Designing a minibinder against a Capnocytophaga C13 family peptidase

A phenylalanine lies exposed on a helix of this target, a C13 family peptidase from Capnocytophaga, at a site where aliphatic side chains are ringed by lysines. Nothing here is measured in a lab: structures and outcomes all come from computer prediction.

The target sequence, possibly one domain of the protein: MINNSKILIVHSLDDSTEFLSVFKEAFEEYYFVIKSNKQEEIDKVHSKIKTLNEDDIFIFLGHGASNGLFAPSSTDIRIFDKKSANEMFENKNIVLLSCKSSDFIKELSTYKRIIGFSDIPSSMNEIIAERDIVGNQRNVNEEDIKKYNKCYTNSIIKALKLLFHKKITFSQLAKYIEFFLNKEIISILEDKAKENRKDLAKLLFEFRNEMVFKDK

The starting 70-residue minibinder: MDRFDRFDRFDFEDASFMSDDFRNLFRYLARLLSEVDDDDGEWRFFLRFLFFQLREEAEDFTEEELKLLD

That phenylalanine is the target's F205, and binder helix 4 lies across it. Binder helix 3 runs along target F179, I186 and L189, while helix 5 and its neighbouring loops meet target K175 and Y176. Every substitution is in the binder, and each trial is built on and compared with the reference, the best design so far.

1. What happens with M1->F and L50->F? Together they are predicted to strengthen binding greatly, and both enter the reference. In helix 4, L50 touches only target F205, whereas F50 also reaches N182, I185 and I186. Loop position 1 makes no lasting contact with either side chain. The ring's wider coverage of a mostly nonpolar patch is the likelier cause, though the two substitutions are not tested separately.

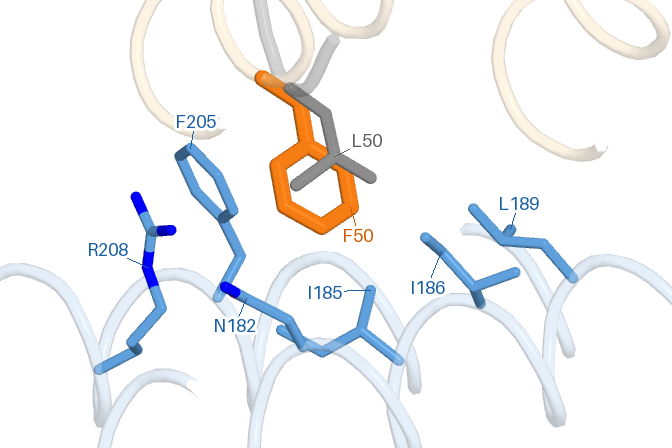
L50->F among target N182, I185, I186 and F205, with the old side chain gray, the new one orange and target residues blue. Dashes in these pictures mark polar contacts in a single prediction; the text goes by what most predictions agree on, which may be fewer bonds.

2. How do F46->Q, F49->T and F50->E fare? They are predicted to destabilize the complex severely, and the model cannot place the binder reliably. All three helix 4 phenylalanines lie against target F205 in the reference, with F46 also meeting K202. Polar replacements probably strip away the nonpolar cover this surface needs, but the loss cannot be assigned to any one of them.

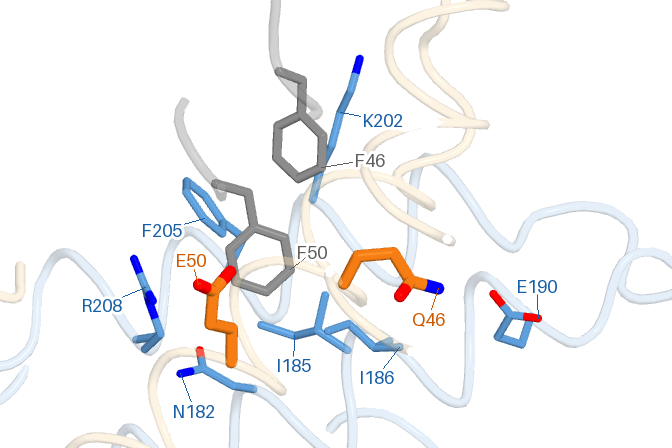
F50->E and F46->Q near target I185, I186, K202 and F205, with the variant overlaid on the earlier pose.

3. What comes of D40->G, E65->Q and L69->F? The variant underperforms badly in silico, and its position on the target becomes uncertain. In the reference, loop residue D40 pairs with target K198, E65 in helix 5 bonds to Q172, K175 and Y176, and L69 rests against Y176 and F179. Removing two acids that face lysines may be costly, as may crowding position 69.

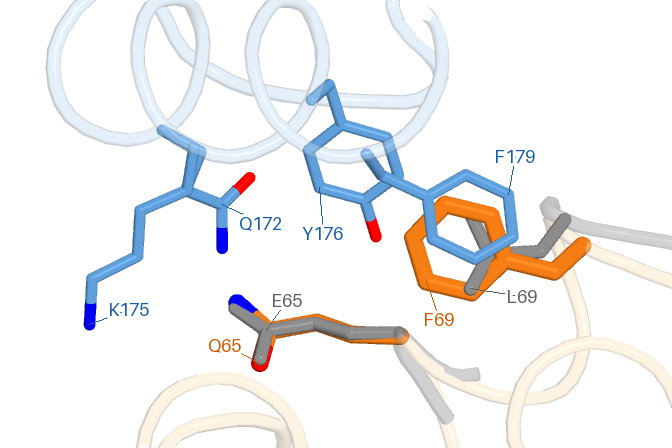
L69->F and E65->Q beside target Q172, K175, Y176 and F179.

4. What about E35->K, F50->M and D60->E? This set is expected to reduce affinity sharply, and it yields no trustworthy arrangement of the complex. E35 in helix 3 forms a salt bridge with target K192, so a lysine there could turn attraction into repulsion. Methionine also replaces the F50 ring, and glutamate lengthens a residue linked to K175 by a backbone hydrogen bond. Their shares in the result are unknown.

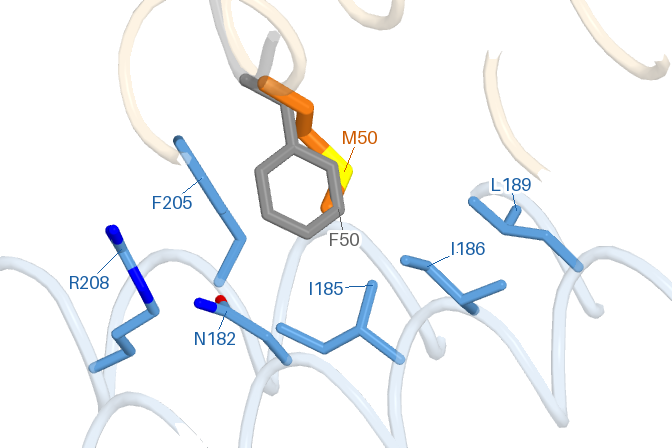
F50->M near target N182, I185, I186, L189 and F205.

5. What does W43->Y do alone? It is predicted to be beneficial and is carried forward. Near the start of helix 4, W43 touches target L189, K198 and K202, while Y43 keeps only L189 and K198. The smaller ring may sit more comfortably between the leucine and the lysine's aliphatic stem, but the contacts themselves do not explain the gain.

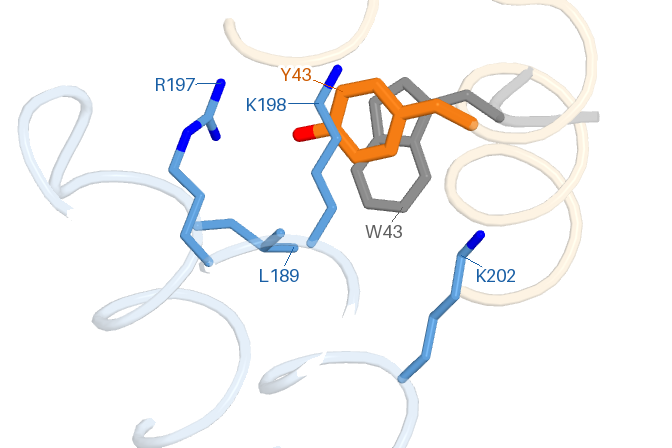
W43->Y with target L189, K198 and K202.

6. How does the design respond to Y28->A, Q53->K and E57->N? The trio is predicted to stabilize the complex, and all three join the reference. A28 in helix 3 only grazes target I186 and E190, which the tyrosine covers. In helix 4, K53 trades glutamine's hydrogen bonds to target R208 and N209 for contact with F205 and R208 and a backbone hydrogen bond to R208, despite their like charges. N57 gives up a salt bridge to R208, keeps the bond to N182 and adds one to the K175 backbone.

Binder F46 also gains target L189 and A201, and F50 gains L189. Closer seating of these rings may help, as may removing the acid at 57 from beside target E178, but no substitution is isolated.

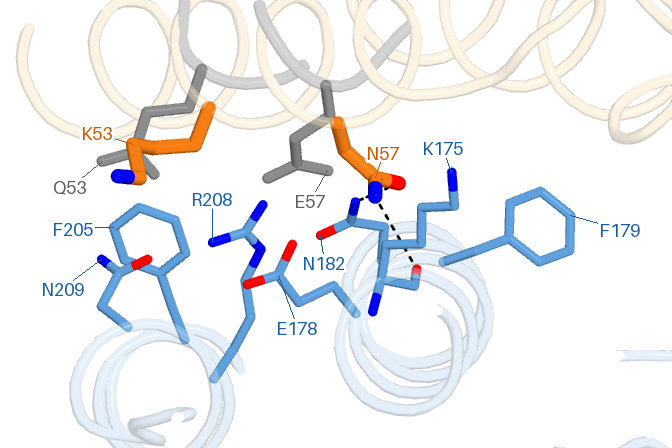
E57->N and Q53->K near target K175, E178, N182, F205 and R208.

7. Where do A15->F, D21->E and E42->D lead? They are predicted to be neutral, so the reference stands. Position 15 in helix 2 stays clear of the target. E21 in helix 3 reproduces aspartate's contact with target F179 and salt bridge to K183. The shorter D42 in helix 4 loses the bridge to target K202, suggesting that this pairing is dispensable, at least while the residue stays acidic.

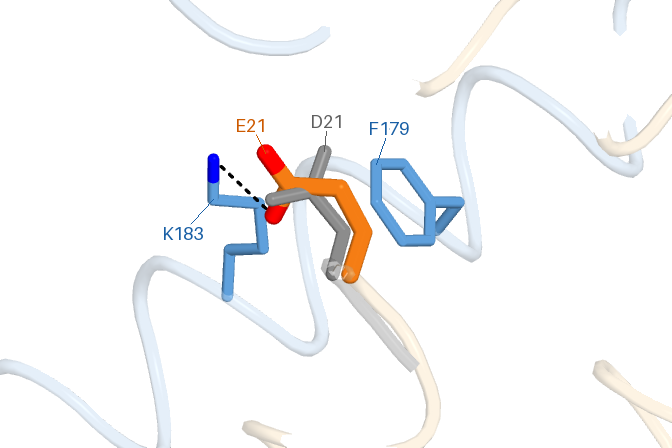
D21->E next to target F179 and K183.

8. What follows from L32->Y and E42->L? The pair is predicted to weaken binding greatly, leaving no dependable model of the interface. In the reference, L32 of helix 3 leans on target L189 and E42 pairs with K202. Tyrosine may bring its hydroxyl to an unsuitable spot, or the loss of negative charge near the target's lysines may be responsible.

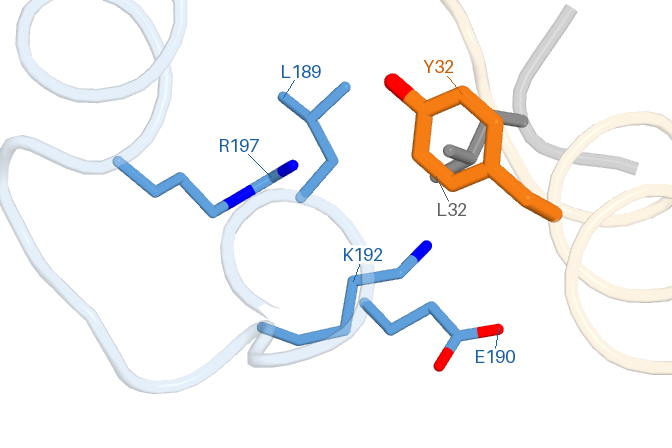
L32->Y near target L189, E190, K192 and R197.

9. How do D40->A and E42->K turn out? They are predicted to be strongly deleterious, and the binder's placement is again unresolved. The original acids pair with target K198 and K202. One is now uncharged and the other positive, which plausibly makes this end of the binder a poor electrostatic match for those lysines.

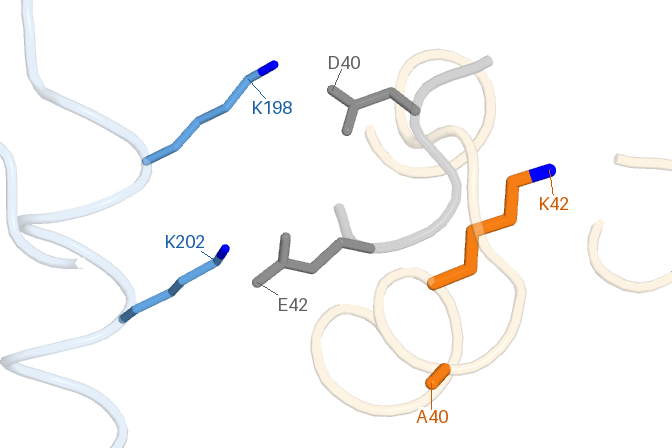
D40->A and E42->K facing target K198 and K202, with the variant overlaid on the earlier pose.

10. What is the effect of A28->H, D40->E and D60->H? They are expected to reduce affinity. H28 restores contact with target I186 and E190 and hydrogen-bonds to the latter, while E40 keeps the K198 salt bridge. H60 in helix 4 retains the backbone hydrogen bond with target K175 but no longer nestles against it. Losing an acid beside that lysine may outweigh the additions, although the contacts give no clear answer.

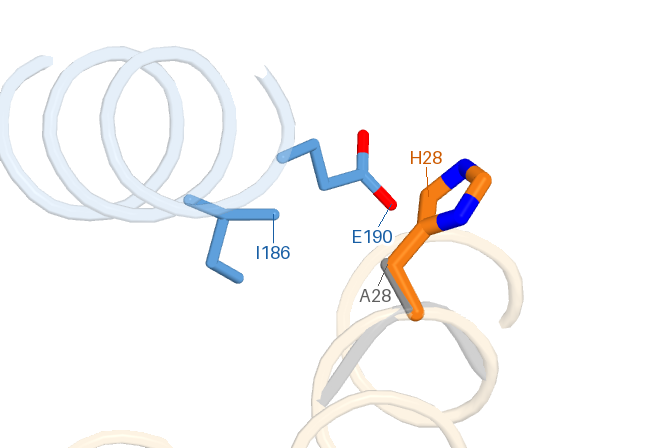
A28->H beside target I186 and E190.

11. What does L32->F do by itself? It is predicted to leave binding about the same. F32 extends from target L189 to I186 and E190, and binder L29 picks up I186, but binder F46 and F50 both lose L189. The ring seems to redistribute the packing around L189 without improving it.

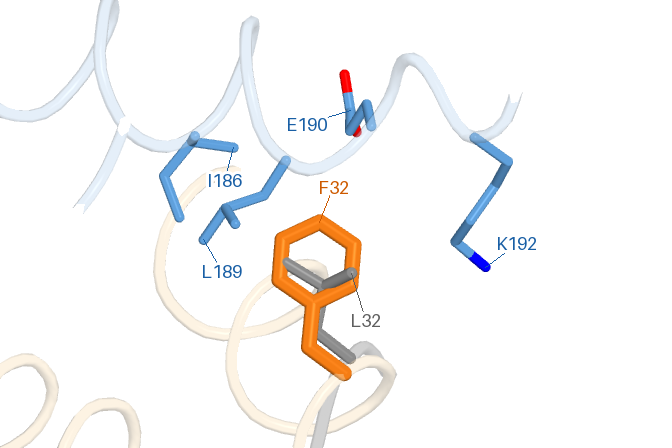
L32->F with target I186, L189 and E190.

12. And F61->H? It underperforms the reference in silico. In the loop after helix 4, histidine keeps phenylalanine's contacts with target K175 and Y176 and adds a hydrogen bond to the K175 backbone. Meanwhile, binder D60 loses its packing with K175 and comes near the like-charged target E178. That shift, or a more polar ring in a spot suited to a nonpolar one, may cost more than the bond repays.

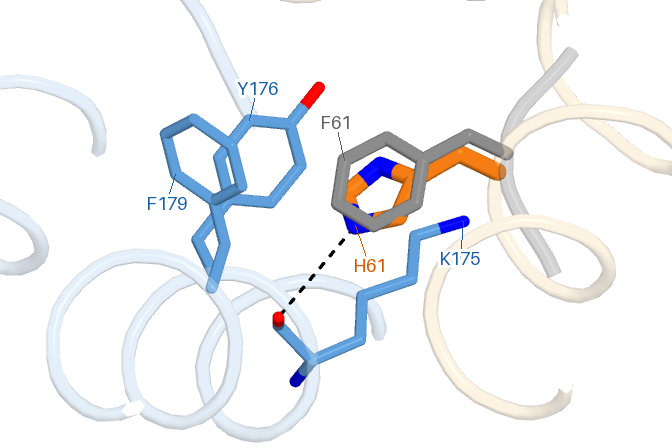
F61->H beside target K175, Y176 and F179.

13. How do E35->V and F61->Y compare? They are predicted to weaken binding. V35 loses the salt bridge to target K192. Y61, like histidine, touches target K175 and Y176 and bonds to the K175 backbone, while binder N57 slips away from target E178. The result fits a preference for a nonpolar ring at 61, but the missing salt bridge could equally account for it.

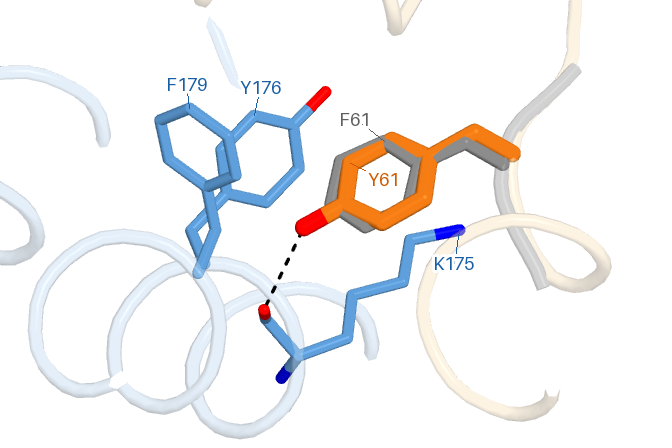
F61->Y beside target K175, Y176 and F179.

14. What results from D21->Q, F50->D and E65->S? The combination is predicted to destabilize the complex. Q21 reduces the salt bridge with target K183 to a hydrogen bond, and S65 lets go of Q172, K175 and Y176. D50 keeps target F205 and pairs with R208 but abandons N182, I185, I186 and L189. Binder F12 newly reaches target L162, Y176 and F179, which apparently fails to make up for the lost nonpolar cover and polar bonds.

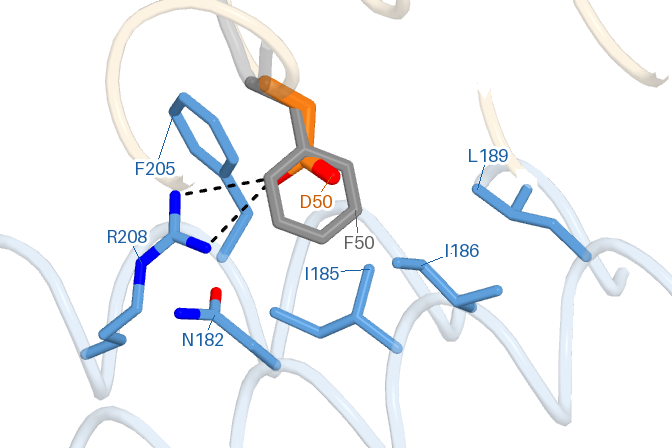
F50->D among target I185, I186, L189, F205 and R208.

15. What happens with F49->D and F50->L? They are predicted to be neutral. D49 still touches target F205, and L50 holds I185 and F205 while losing N182, I186 and L189. Small gains elsewhere, such as binder N57 meeting target F179, may compensate. In this background neither ring is indispensable, which cautions against crediting F50 alone for the first trial.

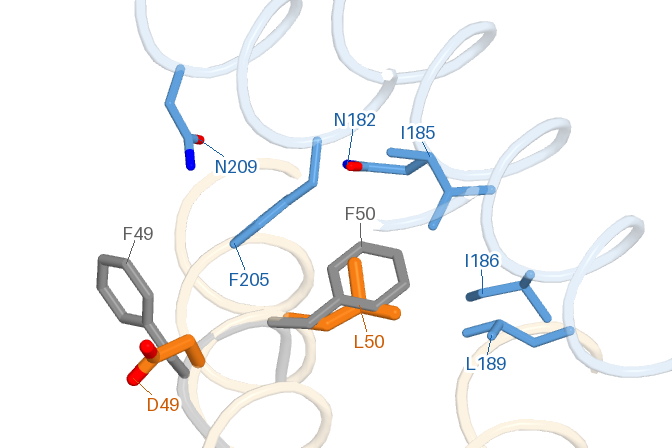
F50->L and F49->D near target I185, I186 and F205.

16. What do L25->V, D40->E and L47->E bring? They are expected to lower affinity steeply, with no credible docking of the binder. In the reference, L25 of helix 3 spans target F179, K183 and I186, and L47 of helix 4 just brushes L189. Since E40 preserves the K198 bridge in trial 10, suspicion falls more on valine's shorter reach or on a charge at 47 beside nonpolar surface.

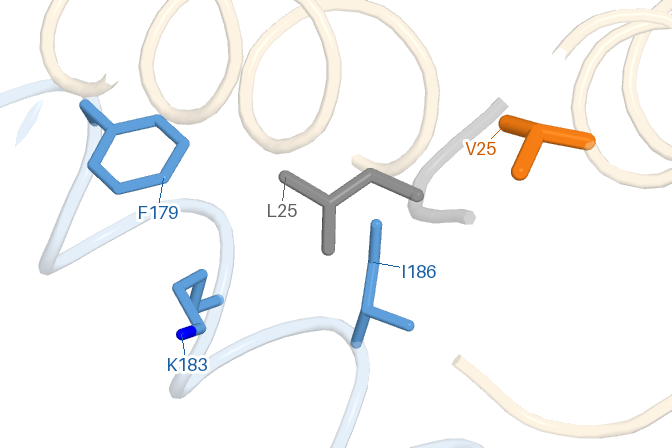
L25->V near target F179, K183 and I186, with the variant overlaid on the earlier pose.

17. How does R31->K fare together with L32->F? The pair performs on a par with the reference in silico. F32 repeats the rearrangement of trial 11, gaining target I186 and E190 as binder F46 and F50 leave L189. K31 in helix 3 drops arginine's salt bridge with target E190. Because L32->F alone is also neutral, that bridge appears to contribute little.

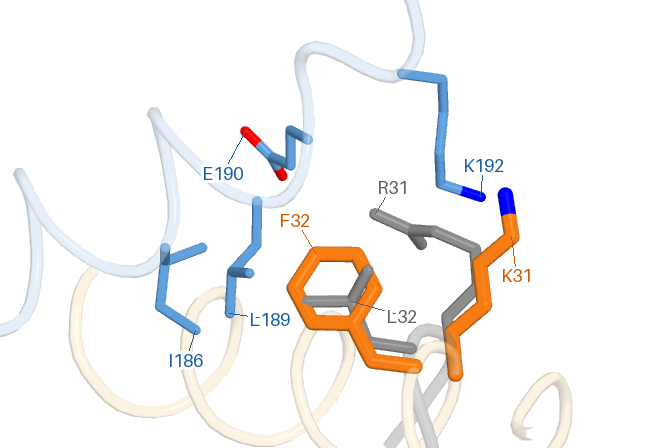
L32->F and R31->K near target I186, L189 and E190.

18. What does F10->V change? It is predicted to be neutral. This loop position has no persistent contact with the target before or after. The salt bridge between binder D21 and target K183 disappears without an evident penalty, so it too may be of minor importance.

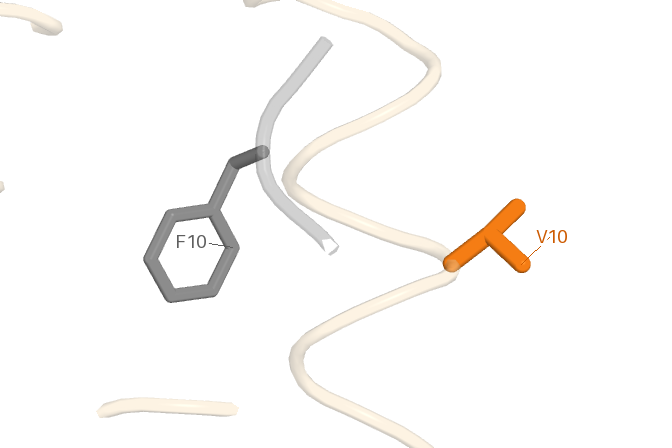
F10->V, with the old binder overlaid on the new pose and no target residue near enough to draw.

The best design overall is the reference set in trial 6, carrying M1->F, Y28->A, W43->Y, L50->F, Q53->K and E57->N. It has a confidently modelled interface and is predicted to bind much more strongly than the start.

Its sequence: FDRFDRFDRFDFEDASFMSDDFRNLFRALARLLSEVDDDDGEYRFFLRFFFFKLRENAEDFTEEELKLLD

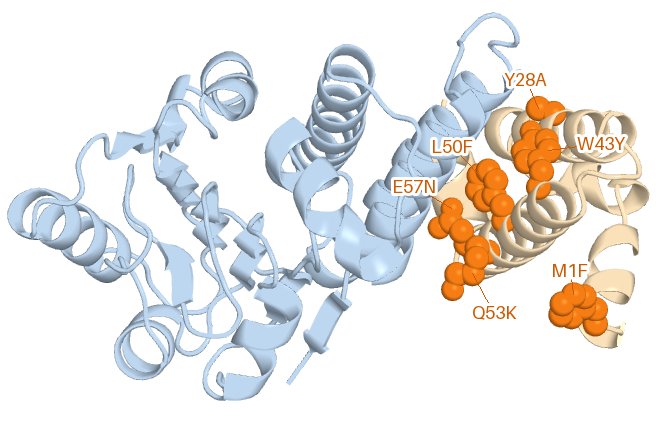
The whole final complex, with the target pale blue, the binder pale orange and side chains that differ from the start as orange spheres.

The predictions favor a binder that covers target F179, I185, I186, L189 and F205 with nonpolar side chains. Binder F22, L25, L32, F46 and F50 provide much of that cover, although leucine can serve at 50, phenylalanine at 32 and even aspartate at 49 in the combinations tried. Tyrosine is preferred to tryptophan at 43, and phenylalanine to histidine at 61, where the ring meets target K175 and Y176. Alanine at 28, lysine at 53 and neutral asparagine at 57, beside target E178, are favored as a group.

Around the edge, the predictions favor acids facing the target's lysines: binder E35 at K192, D40 at K198, E42 or D42 on the K202 side, and D60 and E65 at K175. This evidence comes mostly from combined substitutions, and the salt bridges from binder positions 21 and 31 seem less important. The changes to avoid are neutralizing or reversing the acids at 35, 40, 42, 60 and 65, putting a charge at 50, and making the helix 4 aromatic cluster polar all at once. Extra contacts or hydrogen bonds do not in themselves bring a predicted gain, especially when they displace existing packing.